Fitting a nanobody to an IclR-type helix-turn-helix protein

How does a binder grip a surface where acidic side chains, which prefer water, lie beside leucines, which avoid it? That was the problem posed by a patch of helices and loops on an HTH iclR-type domain-containing protein from Alphaproteobacteria. All the structures and binding effects described here were computed rather than measured.

Here was the target: MREALWALLMDAARSGRTLTYAEVARSLQLPPPHTIHKAALLIEDLMHSQAASNEPQLASFVVSKARGGLPAPGFFILARELGLYDGAGEGAEARAFVEGEHERCRSMY

And here was the starting binder, a nanobody: QLQLVESGGGLVQAGGSMRLSCAASRNFRIVSMGWHRQAPGKQRELVAKIAVARIYYADSVKGRFTISRDNTKNTVYLQMNSLKVEDTAVYYCAAYVLSERERYWGQGTQVTVSS

The predicted pose of the binder on its target:
Amino acid sequence: MREALWALLMDAARSGRTLTYAEVARSLQLPPPHTIHKAALLIEDLMHSQAASNEPQLASFVVSKARGGLPAPGFFILARELGLYDGAGEGAEARAFVEGEHERCRSMY
Amino acid sequence: QLQLVESGGGLVQAGGSMRLSCAASRNFRIVSMGWHRQAPGKQRELVAKIAVARIYYADSVKGRFTISRDNTKNTVYLQMNSLKVEDTAVYYCAAYVLSERERYWGQGTQVTVSS
Repeated sequence: MREALWALLMDAARSGRTLTYAEVARSLQLPPPHTIHKAALLIEDLMHSQAASNEPQLASFVVSKARGGLPAPGFFILARELGLYDGAGEGAEARAFVEGEHERCRSMY
Repeated sequence: QLQLVESGGGLVQAGGSMRLSCAASRNFRIVSMGWHRQAPGKQRELVAKIAVARIYYADSVKGRFTISRDNTKNTVYLQMNSLKVEDTAVYYCAAYVLSERERYWGQGTQVTVSS
């Protein structure tokens, strides 16, 4: 499952597109119930693994349309706890962090 | 429930050193551990945190305090050197658990620095 999520987000990074949490759940064929929550847990595990390996955050490509294309608040909470980002979870600072992670992913993969 | 047990506090002369320890009851999915402190009449403040990606120190303790972690014992340490009277506070261990999305706190240990 982790490998499938990684490959899905690698493809998003290479193609320059983002995915919603629902699209991730659907693409991974996660079994009901609570598929979006299950997707979020998998994404958080990937964030932990990539932080531990000093890799850029593929999770930055999973976004919420309601937040103007920024990741959900949980992404920023965990990024802070992992030591990746100490700024606000919205606004220009958050957008700059996400765009920086997108560029790092495209450069690496 | 995660439990955090602090040890190592007490009375020390200014200029001295002290080491705090905090043992976690389990290792499962702790992504950061650290120390906060609260002096009388003040708000609790972050002192030092060891996270997956980096270590943080408050400006007031940089160069004097060192945080380290022994993952095999689920234990975080705070080595405090060149202690000042203004370091006097109750020191609280804290840990953030990924799967629970919660921060846990120890009971606190008193550190008193006398001049």

We count residues sequentially along each chain, without antibody numbering. At the start, the binder's CDR1 reached target D45, H48, E81 and L82. CDR2 lay against target A51, A52 and the stretch from L82 to D86, while CDR3 met target E44, H48, L78 and E81. Each design was made from the running best and compared with it, and only improvements were carried forward.

We begin in CDR3 with R103Y, which replaced an arginine that formed a salt bridge with target E81. With this applied, predicted binding went down. No reliable pose emerged, but a neutral tyrosine presumably could not stand in for the positive charge.

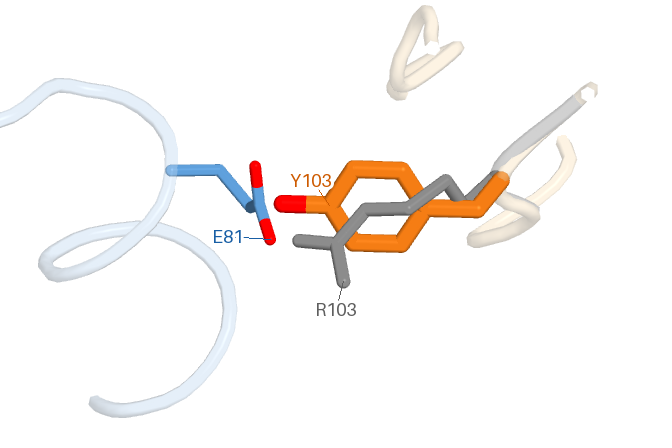
R103Y overlaid on the earlier pose near target E81, with the old side chain gray, the new one orange and target residues blue. Each close-up shows one of several predicted models, with close polar atoms joined by dashes; the discussion ignores those that don't recur across predictions.

Nearby, E100L replaced a CDR3 glutamate that had no lasting contact with the target. The complex was predicted to form more readily, and this became the running best. The leucine found no steady partner either, yet binder R29 now touched target H48, binder Y96 reached target I77, and binder R101 reached target L41. Perhaps removing a negative charge helped the loop settle against an acidic surface.

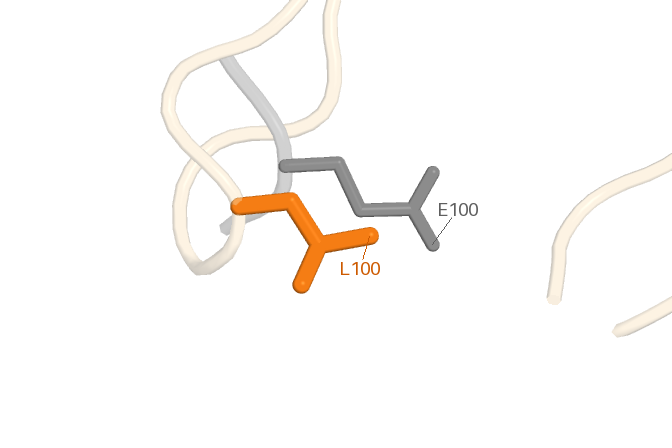
E100L, with no target residue close enough to be drawn.

In CDR2, A53G removed the methyl group from an alanine that rested against target G83 and shared a backbone hydrogen bond with target L82. Modelled engagement was severely impaired, and the binder could not be placed with confidence. Glycine can make the same backbone bond, so the cost may have come from a floppier loop or lost packing.

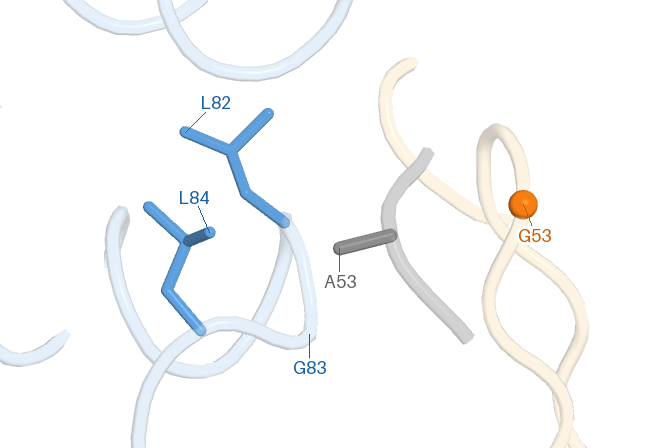
A53G overlaid on the earlier pose, with target L82, G83 and L84.

R101S shortened a CDR3 arginine that lay along target L41 and E44 and formed a salt bridge with the latter. What followed was a decline in predicted binding. Serine only grazed E44, and binder R29 lost its packing against target H48. Both reach and charge probably mattered here.

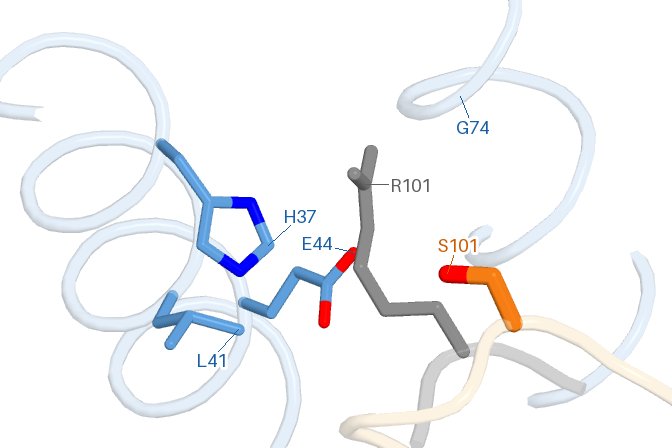
R101S, with target H37, L41, E44 and G74.

The next design paired A53L with Y56T in CDR2. The alanine touched target L82 and G83, while the tyrosine had no regular partner. Together they seemed to enhance computed affinity, and both joined the running best. Binder L53 kept the old contacts and added target A51 and L84, while T56 remained unengaged. Binder R54 gained a hydrogen bond to the target G83 backbone, and binder V31 traded target H48 for L78 and E81. Broader nonpolar packing was a plausible reason, though this design did not separate the replacements.

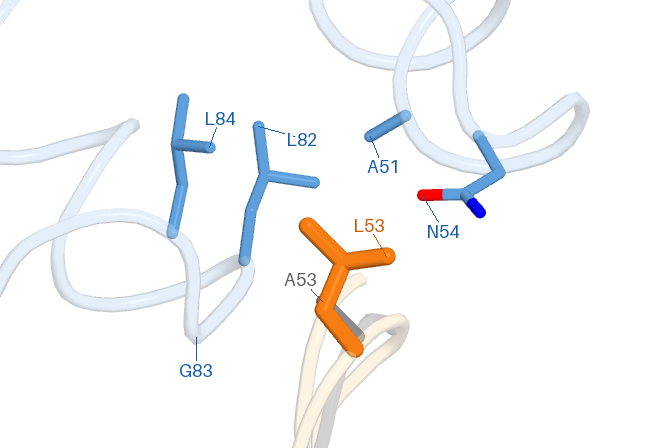
A53L, with target A51, N54, L82, G83 and L84.

L53I then swapped that leucine, lying against target A51, G83 and L84, for its isomer. Predicted binding went down. Isoleucine kept the same partners and the backbone bond, but binder V31 slipped from target L78 and E81 back to H48. Branching closer to the backbone may have altered how the binder sat.

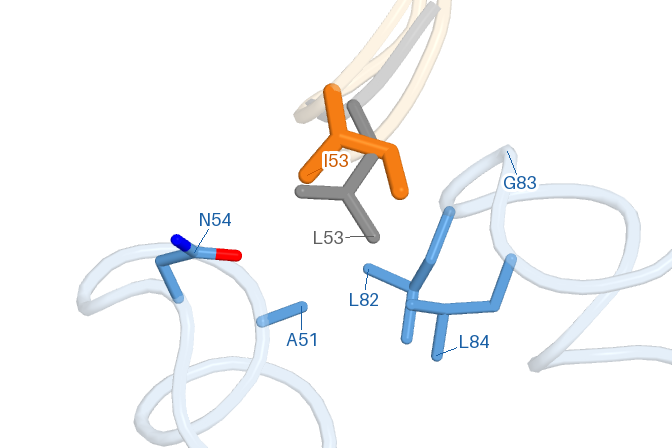
L53I, with target A51, N54, L82, G83 and L84.

The binder's own A51, in CDR2, rested on target L82. With A51I, the complex was expected to form far less readily. There was no dependable pose to inspect, but the space beside L82 may have been too tight for isoleucine.

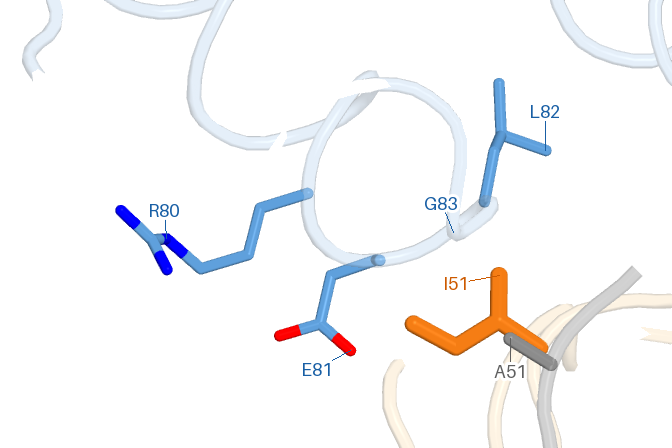
Binder A51I overlaid on the earlier pose, with target R80, E81, L82 and G83.

L53A and Y96W came together, changing the CDR2 leucine on target A51, G83 and L84 and the CDR3 tyrosine on target I77 and E81. Engagement was predicted to be greatly impaired, and the binder's placement became uncertain. Earlier designs had docked with alanine at 53, which cast suspicion on the bulky tryptophan, but it was never tested alone.

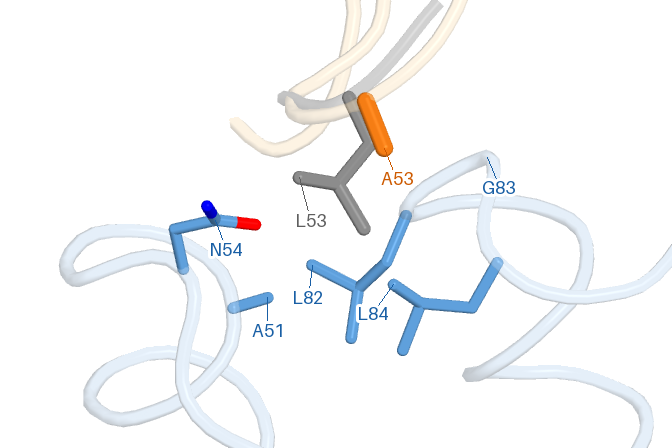
L53A, with target A51, N54, L82, G83 and L84.

Over in CDR1, R29I replaced an arginine that formed a salt bridge with target D45 and leaned on H48. The result was an improvement in predicted binding, and a new running best. Isoleucine gave up the salt bridge and only brushed H48, so the contacts did not explain the gain. An exposed ion pair can be worth little, since both partners must shed water to form it.

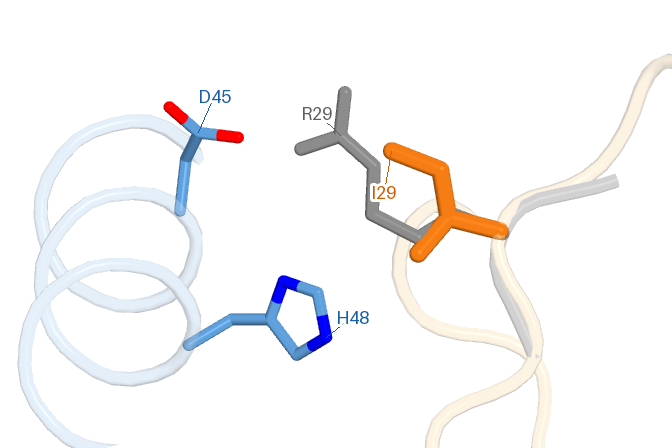
R29I, with target D45 and H48.

R54G removed another arginine, this one in CDR2, which touched target G83, hydrogen-bonded to its backbone and paired with target D86. This seemed to diminish computed affinity sharply, leaving no trustworthy pose. Glycine offered none of that side-chain chemistry and may also have loosened the loop.

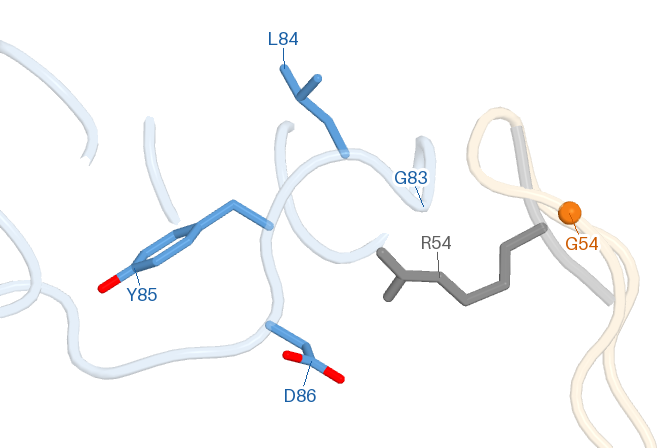
R54G overlaid on the earlier pose, with target G83, L84, Y85 and D86.

V31N put an amide where a CDR1 valine nestled among target L78, E81 and L82. Predicted binding went down steeply, and no convincing arrangement was found. Burying a polar group against leucines would probably cost it hydrogen bonds to water with little in return.

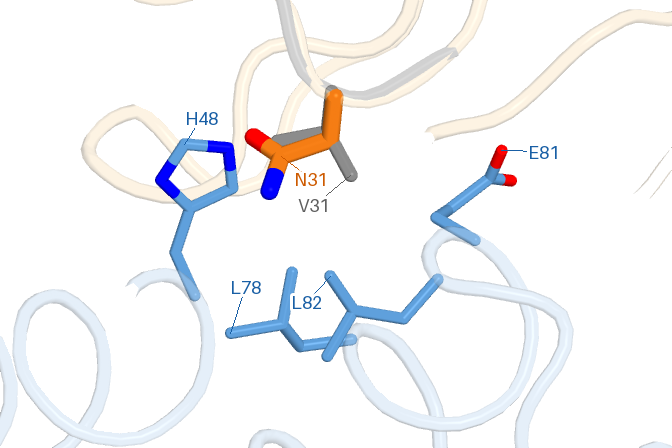
V31N overlaid on the earlier pose, with target H48, L78, E81 and L82.

L53N brought the same amide to CDR2, in place of the leucine against target A51, G83 and L84. The complex was predicted to form much less readily. Asparagine merely skimmed target A51, A52 and N54. Binder V52 lost its packing and backbone bond with target L82, and binder K49 exchanged a salt bridge to target E81 for a hydrogen bond to the target R80 backbone. A nonpolar side chain at 53 apparently helped keep the loop seated.

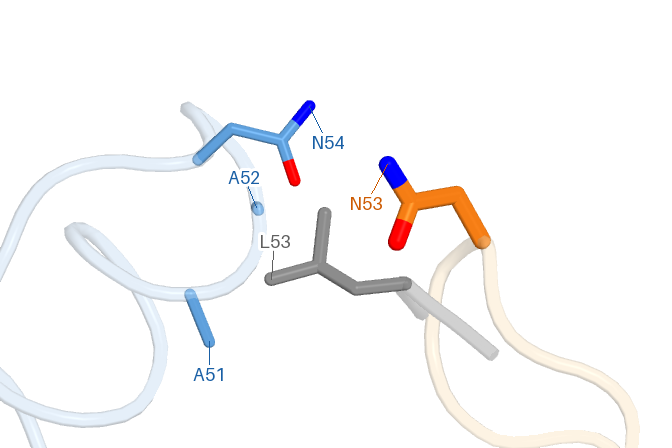
L53N, with the old binder overlaid on the new pose near target A51, A52 and N54.

T56I and Y96F changed, respectively, a CDR2 threonine without a steady partner and the CDR3 tyrosine on target I77 and E81. Modelled engagement was impaired. Isoleucine stayed unengaged, phenylalanine kept the tyrosine's partners, and binder V31 regained target H48. These contacts offered no clear explanation, and either replacement could have been responsible.

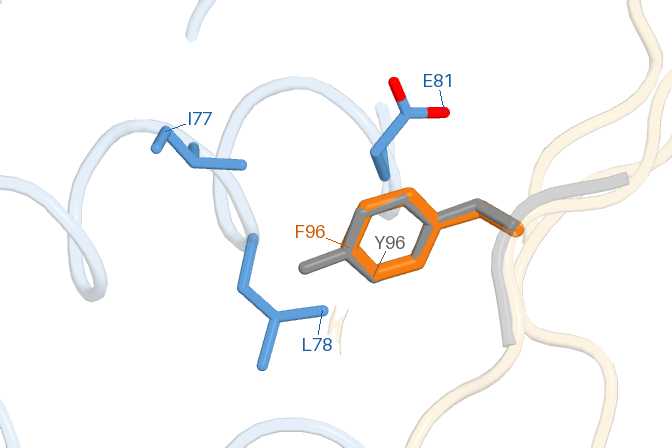
Y96F, with target I77, L78 and E81.

Another pair was K49P and L98F. The CDR2 lysine formed a salt bridge with target E81, and the CDR3 leucine sat among target E44, H48 and L78. Introducing both gave a large decline in predicted binding, with no well-defined pose. Proline removed a charge and might have distorted the backbone, while phenylalanine might have crowded its neighbors, and the effects could not be separated.

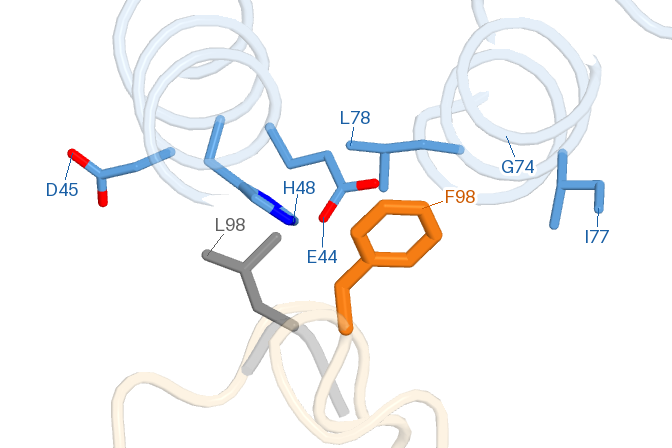
L98F, with target E44, D45, H48, G74, I77 and L78.

V52Q replaced a CDR2 valine that touched target A51, A52 and L82 and shared a backbone hydrogen bond with L82. This seemed to diminish predicted affinity greatly. Glutamine still touched the target alanines and made a hydrogen bond to target H48, but it lost L82 entirely, and binder L53 lost target A51. The new bond apparently could not repay the lost fit.

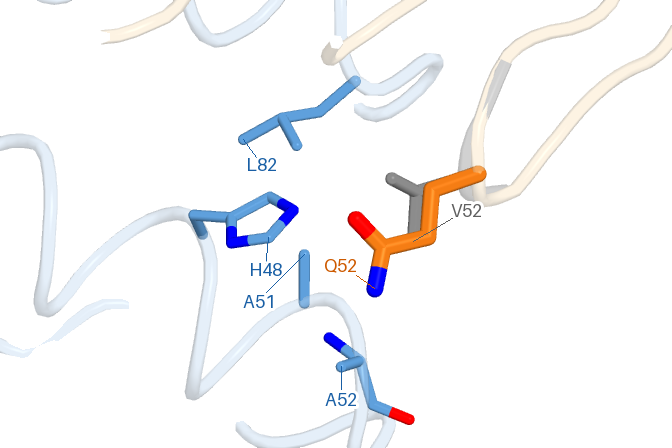
V52Q, with target H48, A51, A52 and L82.

Y96N exchanged the CDR3 ring lying on target I77 and E81 for a small amide. Predicted binding went far down, and the pose could no longer be trusted. Asparagine was probably too short and polar to cover that surface.

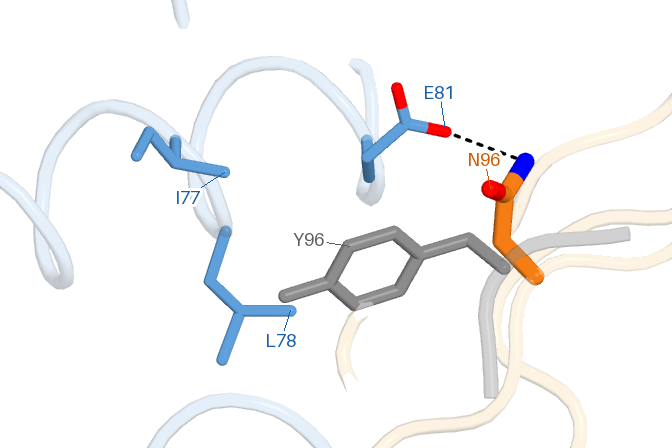
Y96N overlaid on the earlier pose, with target I77, L78 and E81.

The best design overall therefore carried R29I, A53L, Y56T and E100L. It was predicted to bind far better than the start, with a confidently modelled interface.

Its sequence was: QLQLVESGGGLVQAGGSMRLSCAASRNFIIVSMGWHRQAPGKQRELVAKIAVLRITYADSVKGRFTISRDNTKNTVYLQMNSLKVEDTAVYYCAAYVLSLRERYWGQGTQVTVSS

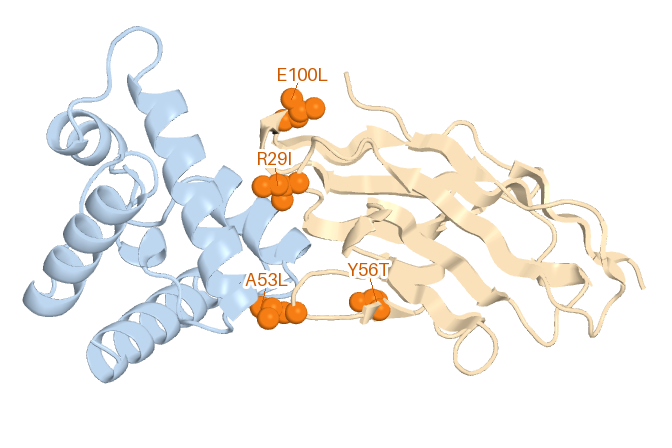
The final complex, with the target pale blue, the binder pale orange and the side chains that differ from the start as orange spheres.

So what did this target want? The predictions favored a closely fitted nonpolar center around target L78 and L82, supplied by binder V31, a small A51, V52 and L98, with tyrosine at 96 covering target I77. They favored leucine at binder 53, with the backbones of 52 and 53 hydrogen-bonded to target L82. Around that center they favored positive charges, with binder R54 facing target D86, R101 facing target E44, and R103 facing target E81, which binder K49 and S32 also engaged. Binder positions 29 and 100, by contrast, did better with nonpolar residues, even at the cost of the salt bridge to target D45. What the predictions advised against was putting amides at binder 31, 52, 53 or 96, glycine at 53 or 54, or isoleucine at 51 or 53, and giving up the arginines at 101 and 103.